The target is a NUDIX domain-containing protein from Kitasatospora purpeofusca.

Target sequence: MMDTLLANPPRRRSDHFALVRNAEGAVLAVATTYQNGLVLPGGSAEANELPHFAARRHVETVTGLALPLHRVAAIDYTDAQLFPERLTLVFDGGTATPDEEAMVELHLPPDDIKLLHWVGPRDIPILMHPDHARLVEQAINALDRQATLPLLLRGVPTS

Starting minibinder sequence: MTRKEVKKKFKRLFFEWIRERFPDAGGEEEEEKSRAIRNFAEALKTLKRRIKDPEALEAAYQIALDAVKEGMTAEEILDLILN

A model of the two together, with the target as the first chain:
């Protein structure tokens, strides 16, 4: 007989965001109609959607950028509190070229996105949603200063 | 028309023109397409910062759209509109 866990394994939601910076080091972020504070562009996967394909799809819809998003810069776990548990992947979106900045400037985002903004490093803790501010700082550390990725718990290294 | 509606209108009109003028992705005119996108983006970014009145912004965006279609640089467009 098939084991109950084999037939109905625990399931975990996943979210997929991109860290895109410009030449000045500012981070591309979005204001939504449903969240306080700016967040990274991204979203959830559909069934059987590869994680980086989910990231690409959401990032292109929200920002207009078609980025490869092959490299993970942060892995975060959020335990269940008011909302279900989830894993969050932040992908390295690289540094935007002038053409990419122009595309972001001209892009028409979906109605649930109020604006896109390049958030300077000093403004990250002020303007961004706290969870995303911690993700961004850890992702930048991993890309710029560390050889390995620490596992995060609500944006704080577990080590 | 609000400032937000003006911005949306002209972004839509610009990409309608881009698709018509440069129908092939990665074609021979890719450099010209990239220049138009950069110049229009830079012009609009400056104009939305400098012009707060929605009707004045709409007029400025119309001039910018016509000028970028003629191949003008962002500097030329802004000089045309702000001087």

All structures and binding changes described here are computed predictions, and none has been measured.

## Variant 1: E30Q and T46V

Binder residues E30 and T46 lie in helix 2, and neither keeps contact with the target. How should the E30Q, T46V variant rank against the starting design?

Above it, in predicted binding. Q30 and V46 also make no lasting contact, so the interface does not explain the gain, and neither mutation can be credited alone. Both enter the parent sequence, the best design so far, from which each new variant is made.

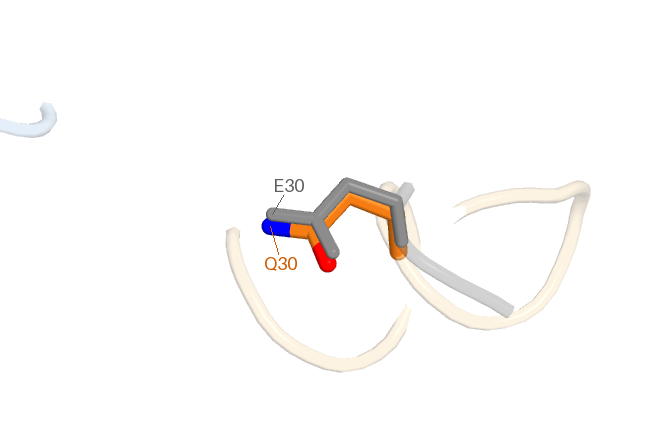
E30Q has no target residue near enough to draw; close-ups show the old side chain in gray, the new one in orange and target residues in blue. Only one of the repeated predictions is pictured each time, with dashes for its possible hydrogen bonds; the discussion ignores those that don't recur across predictions.

## Variant 2: K48H

K48, in binder helix 2, forms a salt bridge with target E105. Is the effect of K48H on affinity positive, negative or null?

Negative, by prediction. H48 holds no steady contact, although binder K7 now pairs with E105. Histidine is shorter than lysine and mostly uncharged, which probably makes it a poorer partner for glutamate. The parent sequence keeps K48.

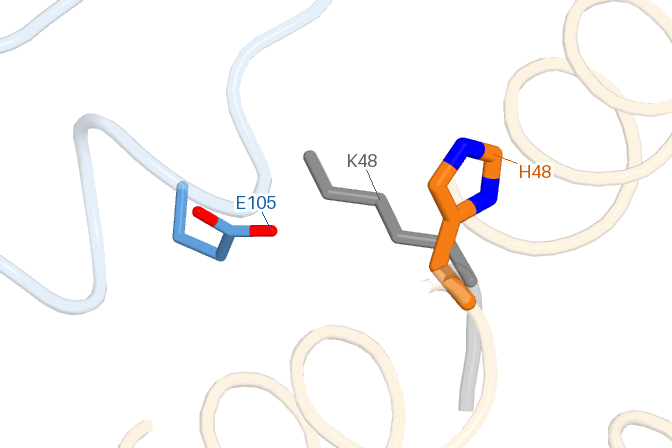
K48H is shown beside target E105.

## Variant 3: R38L

Binder R38, in helix 2, rests against target D99 and forms a salt bridge with it. What binding outcome is expected from R38L?

Binding is likely to be severely impaired, and the mutation is dropped. The variant cannot be placed reliably on the target. Leucine offers the aspartate neither charge nor hydrogen bonds, which may account for some of the loss.

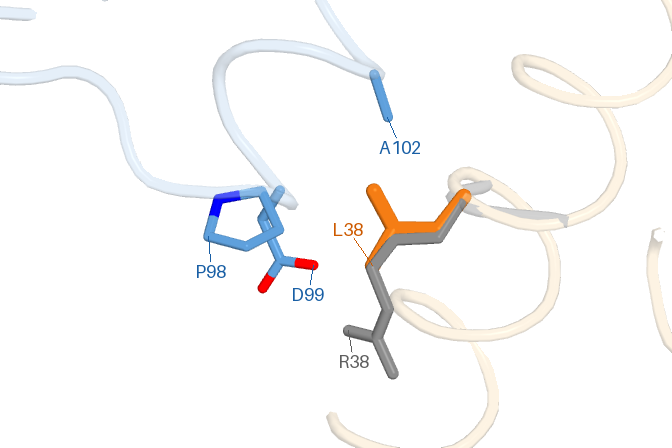
R38L is overlaid on the parent's pose, with target P98, D99 and A102.

## Variant 4: R38M

R38M replaces the same arginine, the partner of target D99, with a flexible, unbranched side chain. Is there any binding benefit?

None: it is a large predicted liability. Again no dependable binding arrangement emerges. Length and flexibility apparently cannot stand in for arginine's polar tip, and R38 stays.

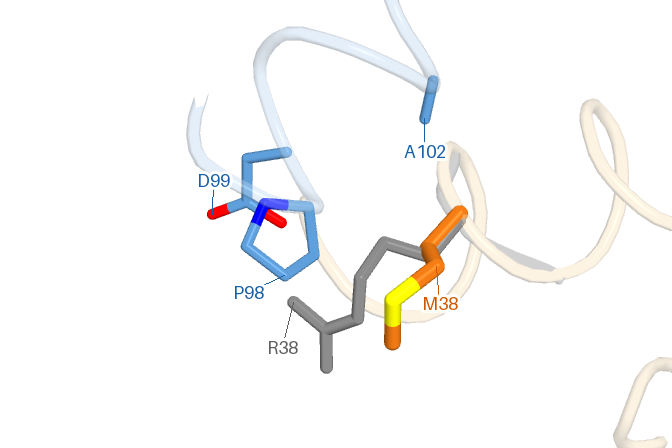
R38M is superimposed on the parent's pose near target P98, D99 and A102.

## Variant 5: A41P

Binder A41, in helix 2, nestles against target A102, E105 and L106. Is A41P likely to reinforce the interaction?

No, predicted binding stays about the same. The binder adopts a different pose, however, with P41 against target A31, K114 and L115. Proline tends to disturb helices, which might prompt the move, so this tie is no evidence that it fits the original site. The parent sequence is unchanged.

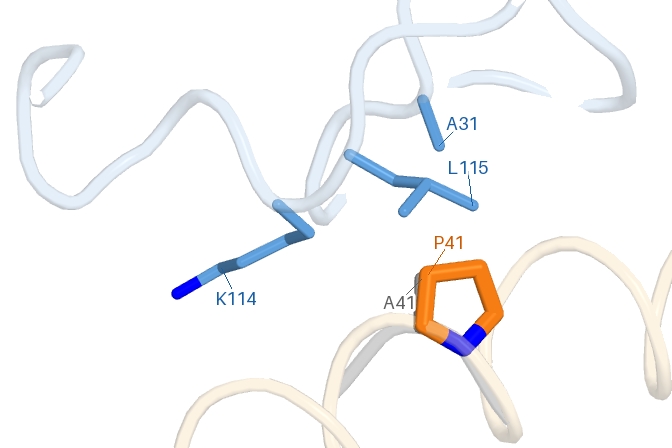
A41P is shown with target A31, K114 and L115, with the old binder laid onto the new pose.

## Variant 6: F15H

F15, in binder helix 1, lies against target M103 and L106. Does binding rise after F15H?

Yes, it is predicted to rise. H15 touches target L106 and L108 and forms a hydrogen bond to the L106 backbone. Elsewhere, binder K11 gains a hydrogen bond to the backbone of target H107, and binder K7 replaces K48 as the salt-bridge partner of target E105. Histidine probably helps by combining a flat ring with a polar nitrogen that phenylalanine lacks. F15H joins the parent sequence.

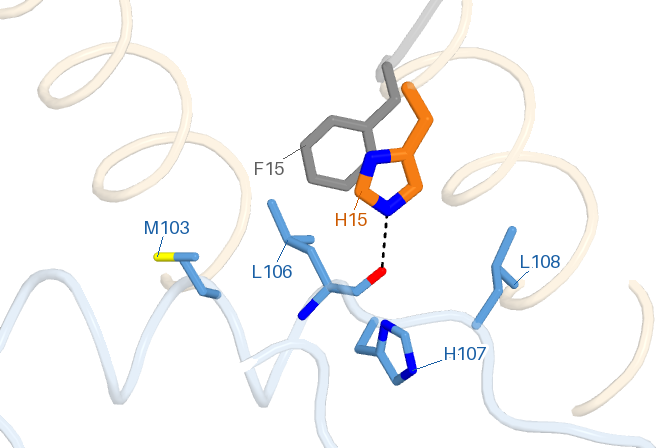
F15H is shown with target M103, L106, H107 and L108.

## Variant 7: M72A

M72 sits in a binder loop and has no lasting target contact. Where should the M72A variant rank against the parent sequence?

About level with it in modelled binding. A72 is likewise out of contact, so shortening the side chain presumably leaves the interface alone. The mutation is not kept.

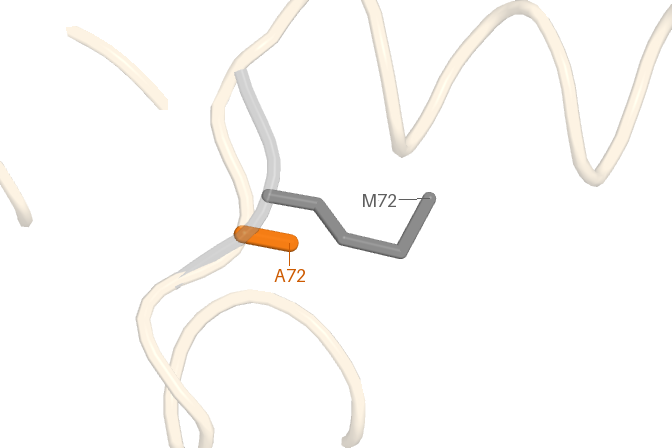
M72A is shown with no target residue close enough to draw.

## Variant 8: A41M

A41M lengthens the small binder side chain that meets target A102, E105 and L106. Is its effect on affinity positive, negative or null?

Strongly negative, by prediction. No trustworthy pose is found. A methyl group may be all that fits where helix 2 approaches these residues, so methionine would push the surfaces apart. A41 is retained.

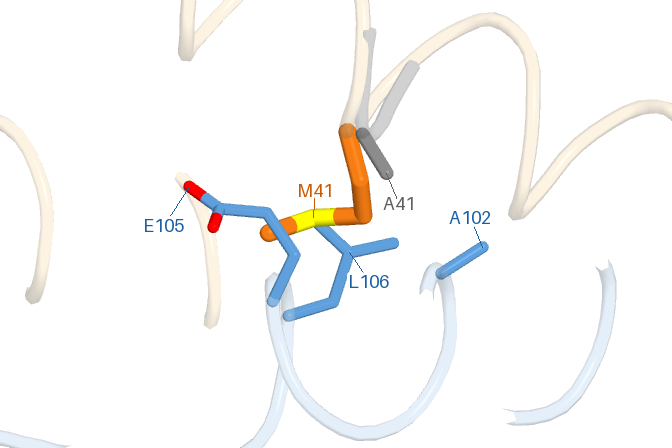
A41M is overlaid on the parent's pose, with target A102, E105 and L106.

## Variant 9: I37L and A41G

In binder helix 2, I37 contacts target A102, M103 and L106, while A41 contacts A102, E105 and L106. What should be expected of I37L together with A41G?

Binding is likely to be much weaker, and neither is kept. L37 only grazes the same partners, and G41 just brushes E105 and L106. Binder K11 loses its hydrogen bond to target H107, and target E105 switches from binder K7 back to K48. Moving a branch and removing a methyl probably loosen the fit, and glycine may also destabilize the helix, but the two effects cannot be separated.

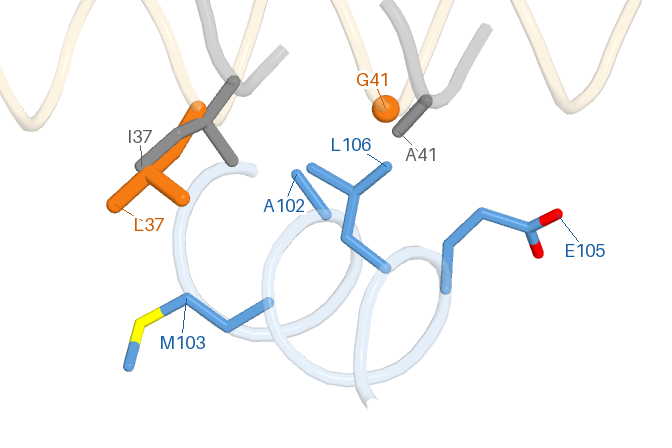
I37L and A41G are shown with target A102, M103, E105 and L106.

## Variant 10: F14A and A41L

Binder F14, in helix 1, leans on target L106, which binder A41 touches along with A102 and E105. Does binding benefit from F14A with A41L?

No, the pair carries a heavy predicted cost and is discarded. The binder's placement becomes uncertain. Losing the ring may uncover L106, and leucine may crowd position 41; either or both could be responsible.

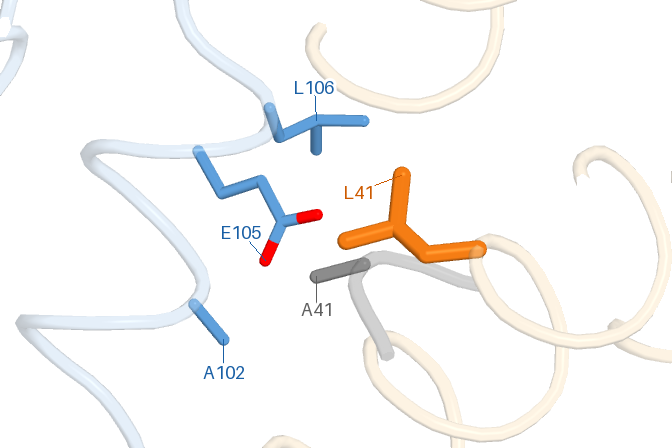
A41L is shown with target A102, E105 and L106.

## Variant 11: I37M

Binder I37 faces the nonpolar patch of target A102, M103 and L106. Is I37M likely to strengthen the interaction?

Yes, it is likely strengthened. M37 settles against M103 and L106, and neighboring binder R38 gains contact with target P98. Unbranched methionine may follow this surface more easily than a branched side chain does. I37M is carried into the parent sequence.

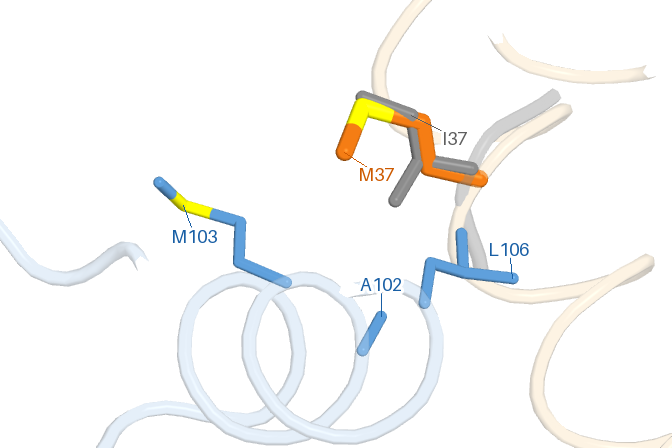
I37M is shown with target A102, M103 and L106.

## Variant 12: A41E and K45L

Binder A41 sits against target A102, E105 and L106, and K45, one helical turn along, only skims E105. Does binding rise after A41E and K45L?

No, it is predicted to fall sharply, and no credible docked arrangement remains. Glutamate would bring bulk and a negative charge close to target E105, a plausible cause, although K45L may contribute too. Neither mutation is adopted.

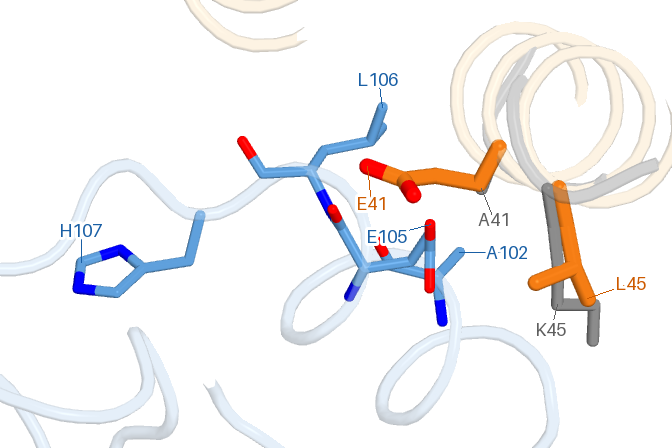
A41E and K45L are overlaid on the parent's pose, with target A102, E105, L106 and H107.

## Variant 13: K4E

K4, in binder helix 1, forms a hydrogen bond to the backbone of target K114. How should the K4E variant rank against the parent sequence?

Roughly level in predicted binding. E4 has no persistent contact, and binder H15 no longer touches target L108. Both lost contacts therefore seem to contribute little. The parent sequence keeps K4.

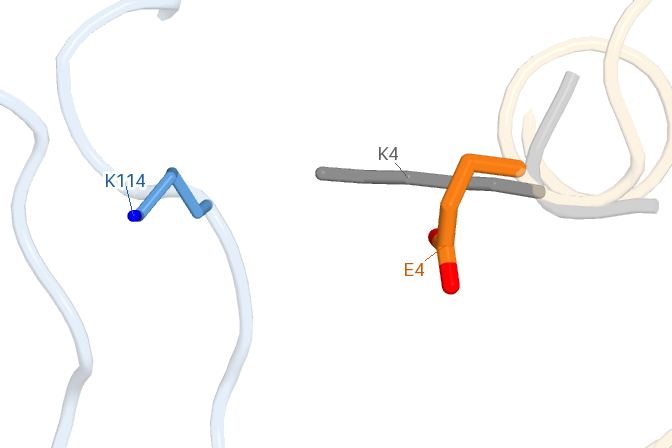
K4E is shown beside target K114.

## Variant 14: A41H

A41H puts a ring where the binder's alanine meets target A102, E105 and L106. Is the effect on affinity positive, negative or null?

The computed effect is negative and large, and the variant has no reliable pose. As with methionine, the side chain is probably too big for the space. Alanine stays.

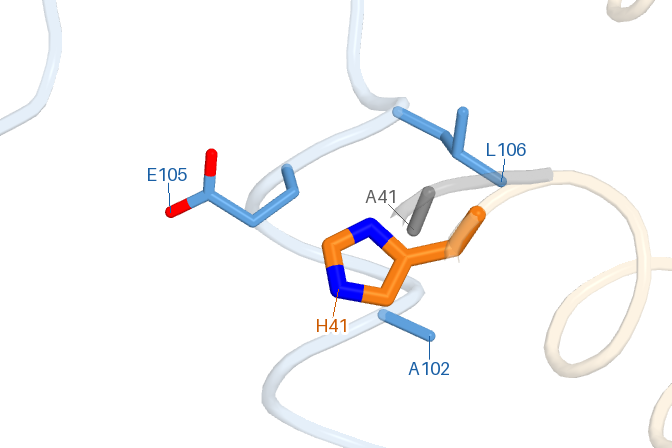
A41H is shown with target A102, E105 and L106.

## Variant 15: R12M and R38E

Binder R12, in helix 1, makes glancing contact with target L108. Binder R38 lies against target P98 and D99, with a salt bridge to the latter. What outcome is expected from R12M with R38E?

Binding is likely impaired, so both arginines remain. M12 now rests on L108. E38 contacts target P98, D99 and A102, but puts its negative charge near that of D99, while binder S34 gains a hydrogen bond to D99. Trading attraction for repulsion probably hurts. The loss is milder than with R38L or R38M, perhaps because of the new contacts or the changed parent sequence.

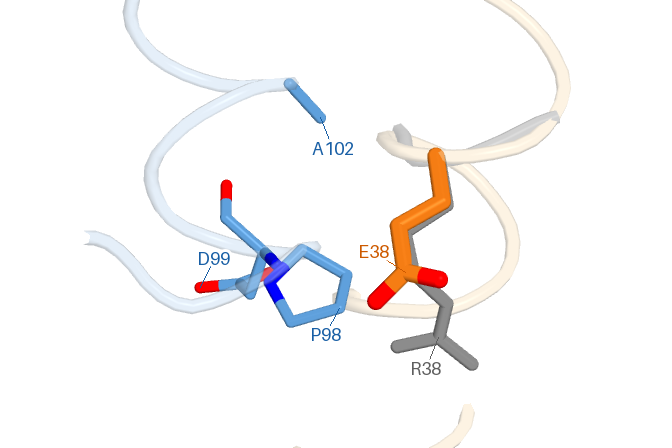
R38E is shown with target P98, D99 and A102.

## Variant 16: F14Y and H15W

Binder F14 touches target L106, and binder H15 touches L106 and L108 while hydrogen bonding to the L106 backbone. Is there any benefit from F14Y with H15W?

No clear benefit or harm is predicted, and neither is kept. Y14 still meets L106, and W15 contacts target M103 and L106 and preserves the backbone bond. Binder M37 adds contacts with target D99 and A102, but binder K11 loses its bond to target H107, and binder K48 replaces K7 at target E105. Tryptophan, like histidine, has a ring NH, which may let it fill the same role.

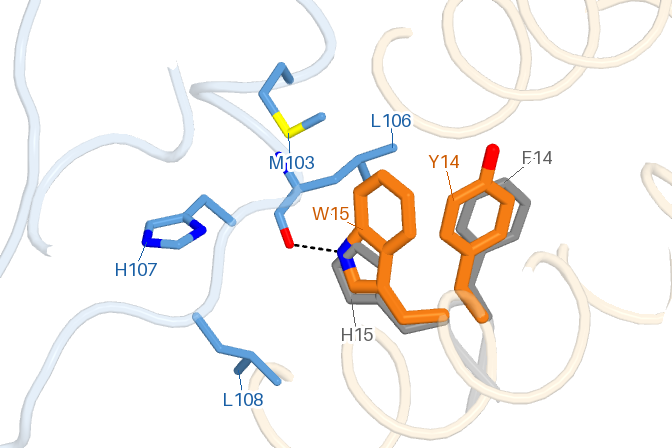
H15W and F14Y are shown with target M103, L106, H107 and L108.

## Variant 17: H15Y and K45A

Binder H15 bonds to the backbone of target L106 and contacts L106 and L108, whereas binder K45 scarcely reaches target E105. Are H15Y and K45A likely to reinforce the interaction?

No, they are likely to undermine it greatly. Y15 touches L106 but loses the hydrogen bond and the L108 contact. A45 remains marginal, and E105 pairs with binder K48 instead of K7. Tyrosine's hydroxyl may be poorly placed for the backbone bond, though K45A could share the blame. Both are dropped.

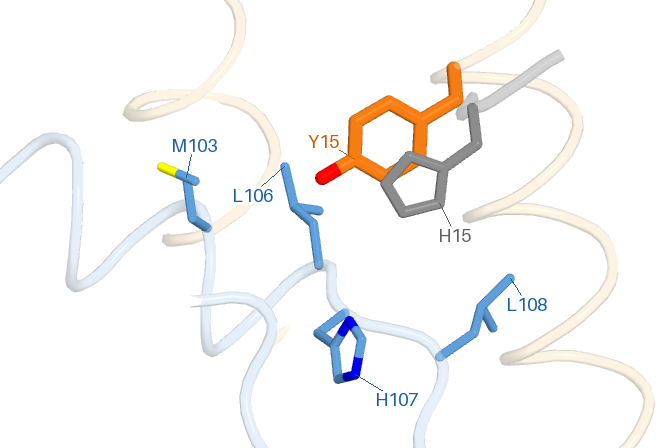
H15Y is shown with target M103, L106, H107 and L108.

## Variant 18: K11W

K11, in binder helix 1, runs along target L106 and L108 and forms a hydrogen bond to the backbone of target H107. Does binding rise after K11W?

No, predicted binding falls steeply, with no convincing pose. A broad, rigid ring probably cannot reproduce lysine's slender chain and hydrogen-bonding tip. K11 stays.

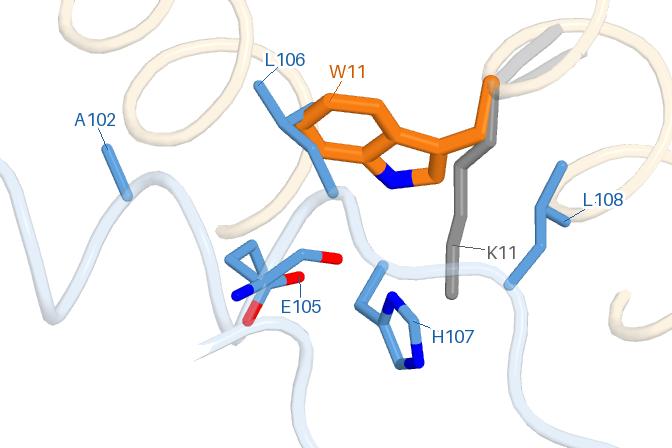
K11W is overlaid on the parent's pose, with target A102, E105, L106, H107 and L108.

## The resulting design

The best design overall is: MTRKEVKKKFKRLFHEWIRERFPDAGGEEQEEKSRAMRNFAEALKVLKRRIKDPEALEAAYQIALDAVKEGMTAEEILDLILN

It carries F15H, E30Q, I37M and T46V. It is predicted to bind far better than the starting design, and its interface is modelled with confidence.

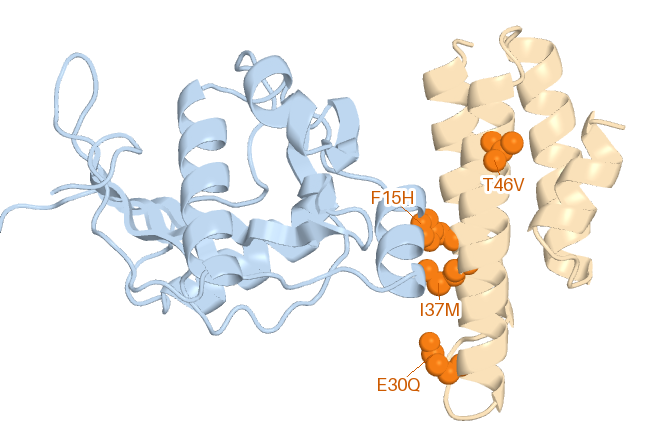
The final complex shows the target in pale blue and the binder in pale orange, with side chains that differ from the start as orange spheres.

## What the predictions favor

The predictions favor a binder that surrounds target L106 from two helices, using K11, F14, H15, M37, F40 and A41. In helix 1, they favor lysine at 11 and a ring able to hydrogen bond to the target backbone at 15: histidine, or possibly tryptophan. An aromatic residue appears to suit position 14, although it is never changed alone.

In helix 2, they favor flexible, nonpolar methionine at 37, arginine at 38 opposite target D99, and alanine at 41. Binder K7 supplies the final salt bridge to target E105, while binder positions 4 and 72 seem to matter little.

The changes to avoid are nonpolar or acidic residues at 38, tryptophan at 11, histidine at 48 (tried only before F15H) and bulky side chains at 41. Glycine at 41, leucine at 37 and tyrosine at 15 are also suspect, though each appears only alongside another mutation.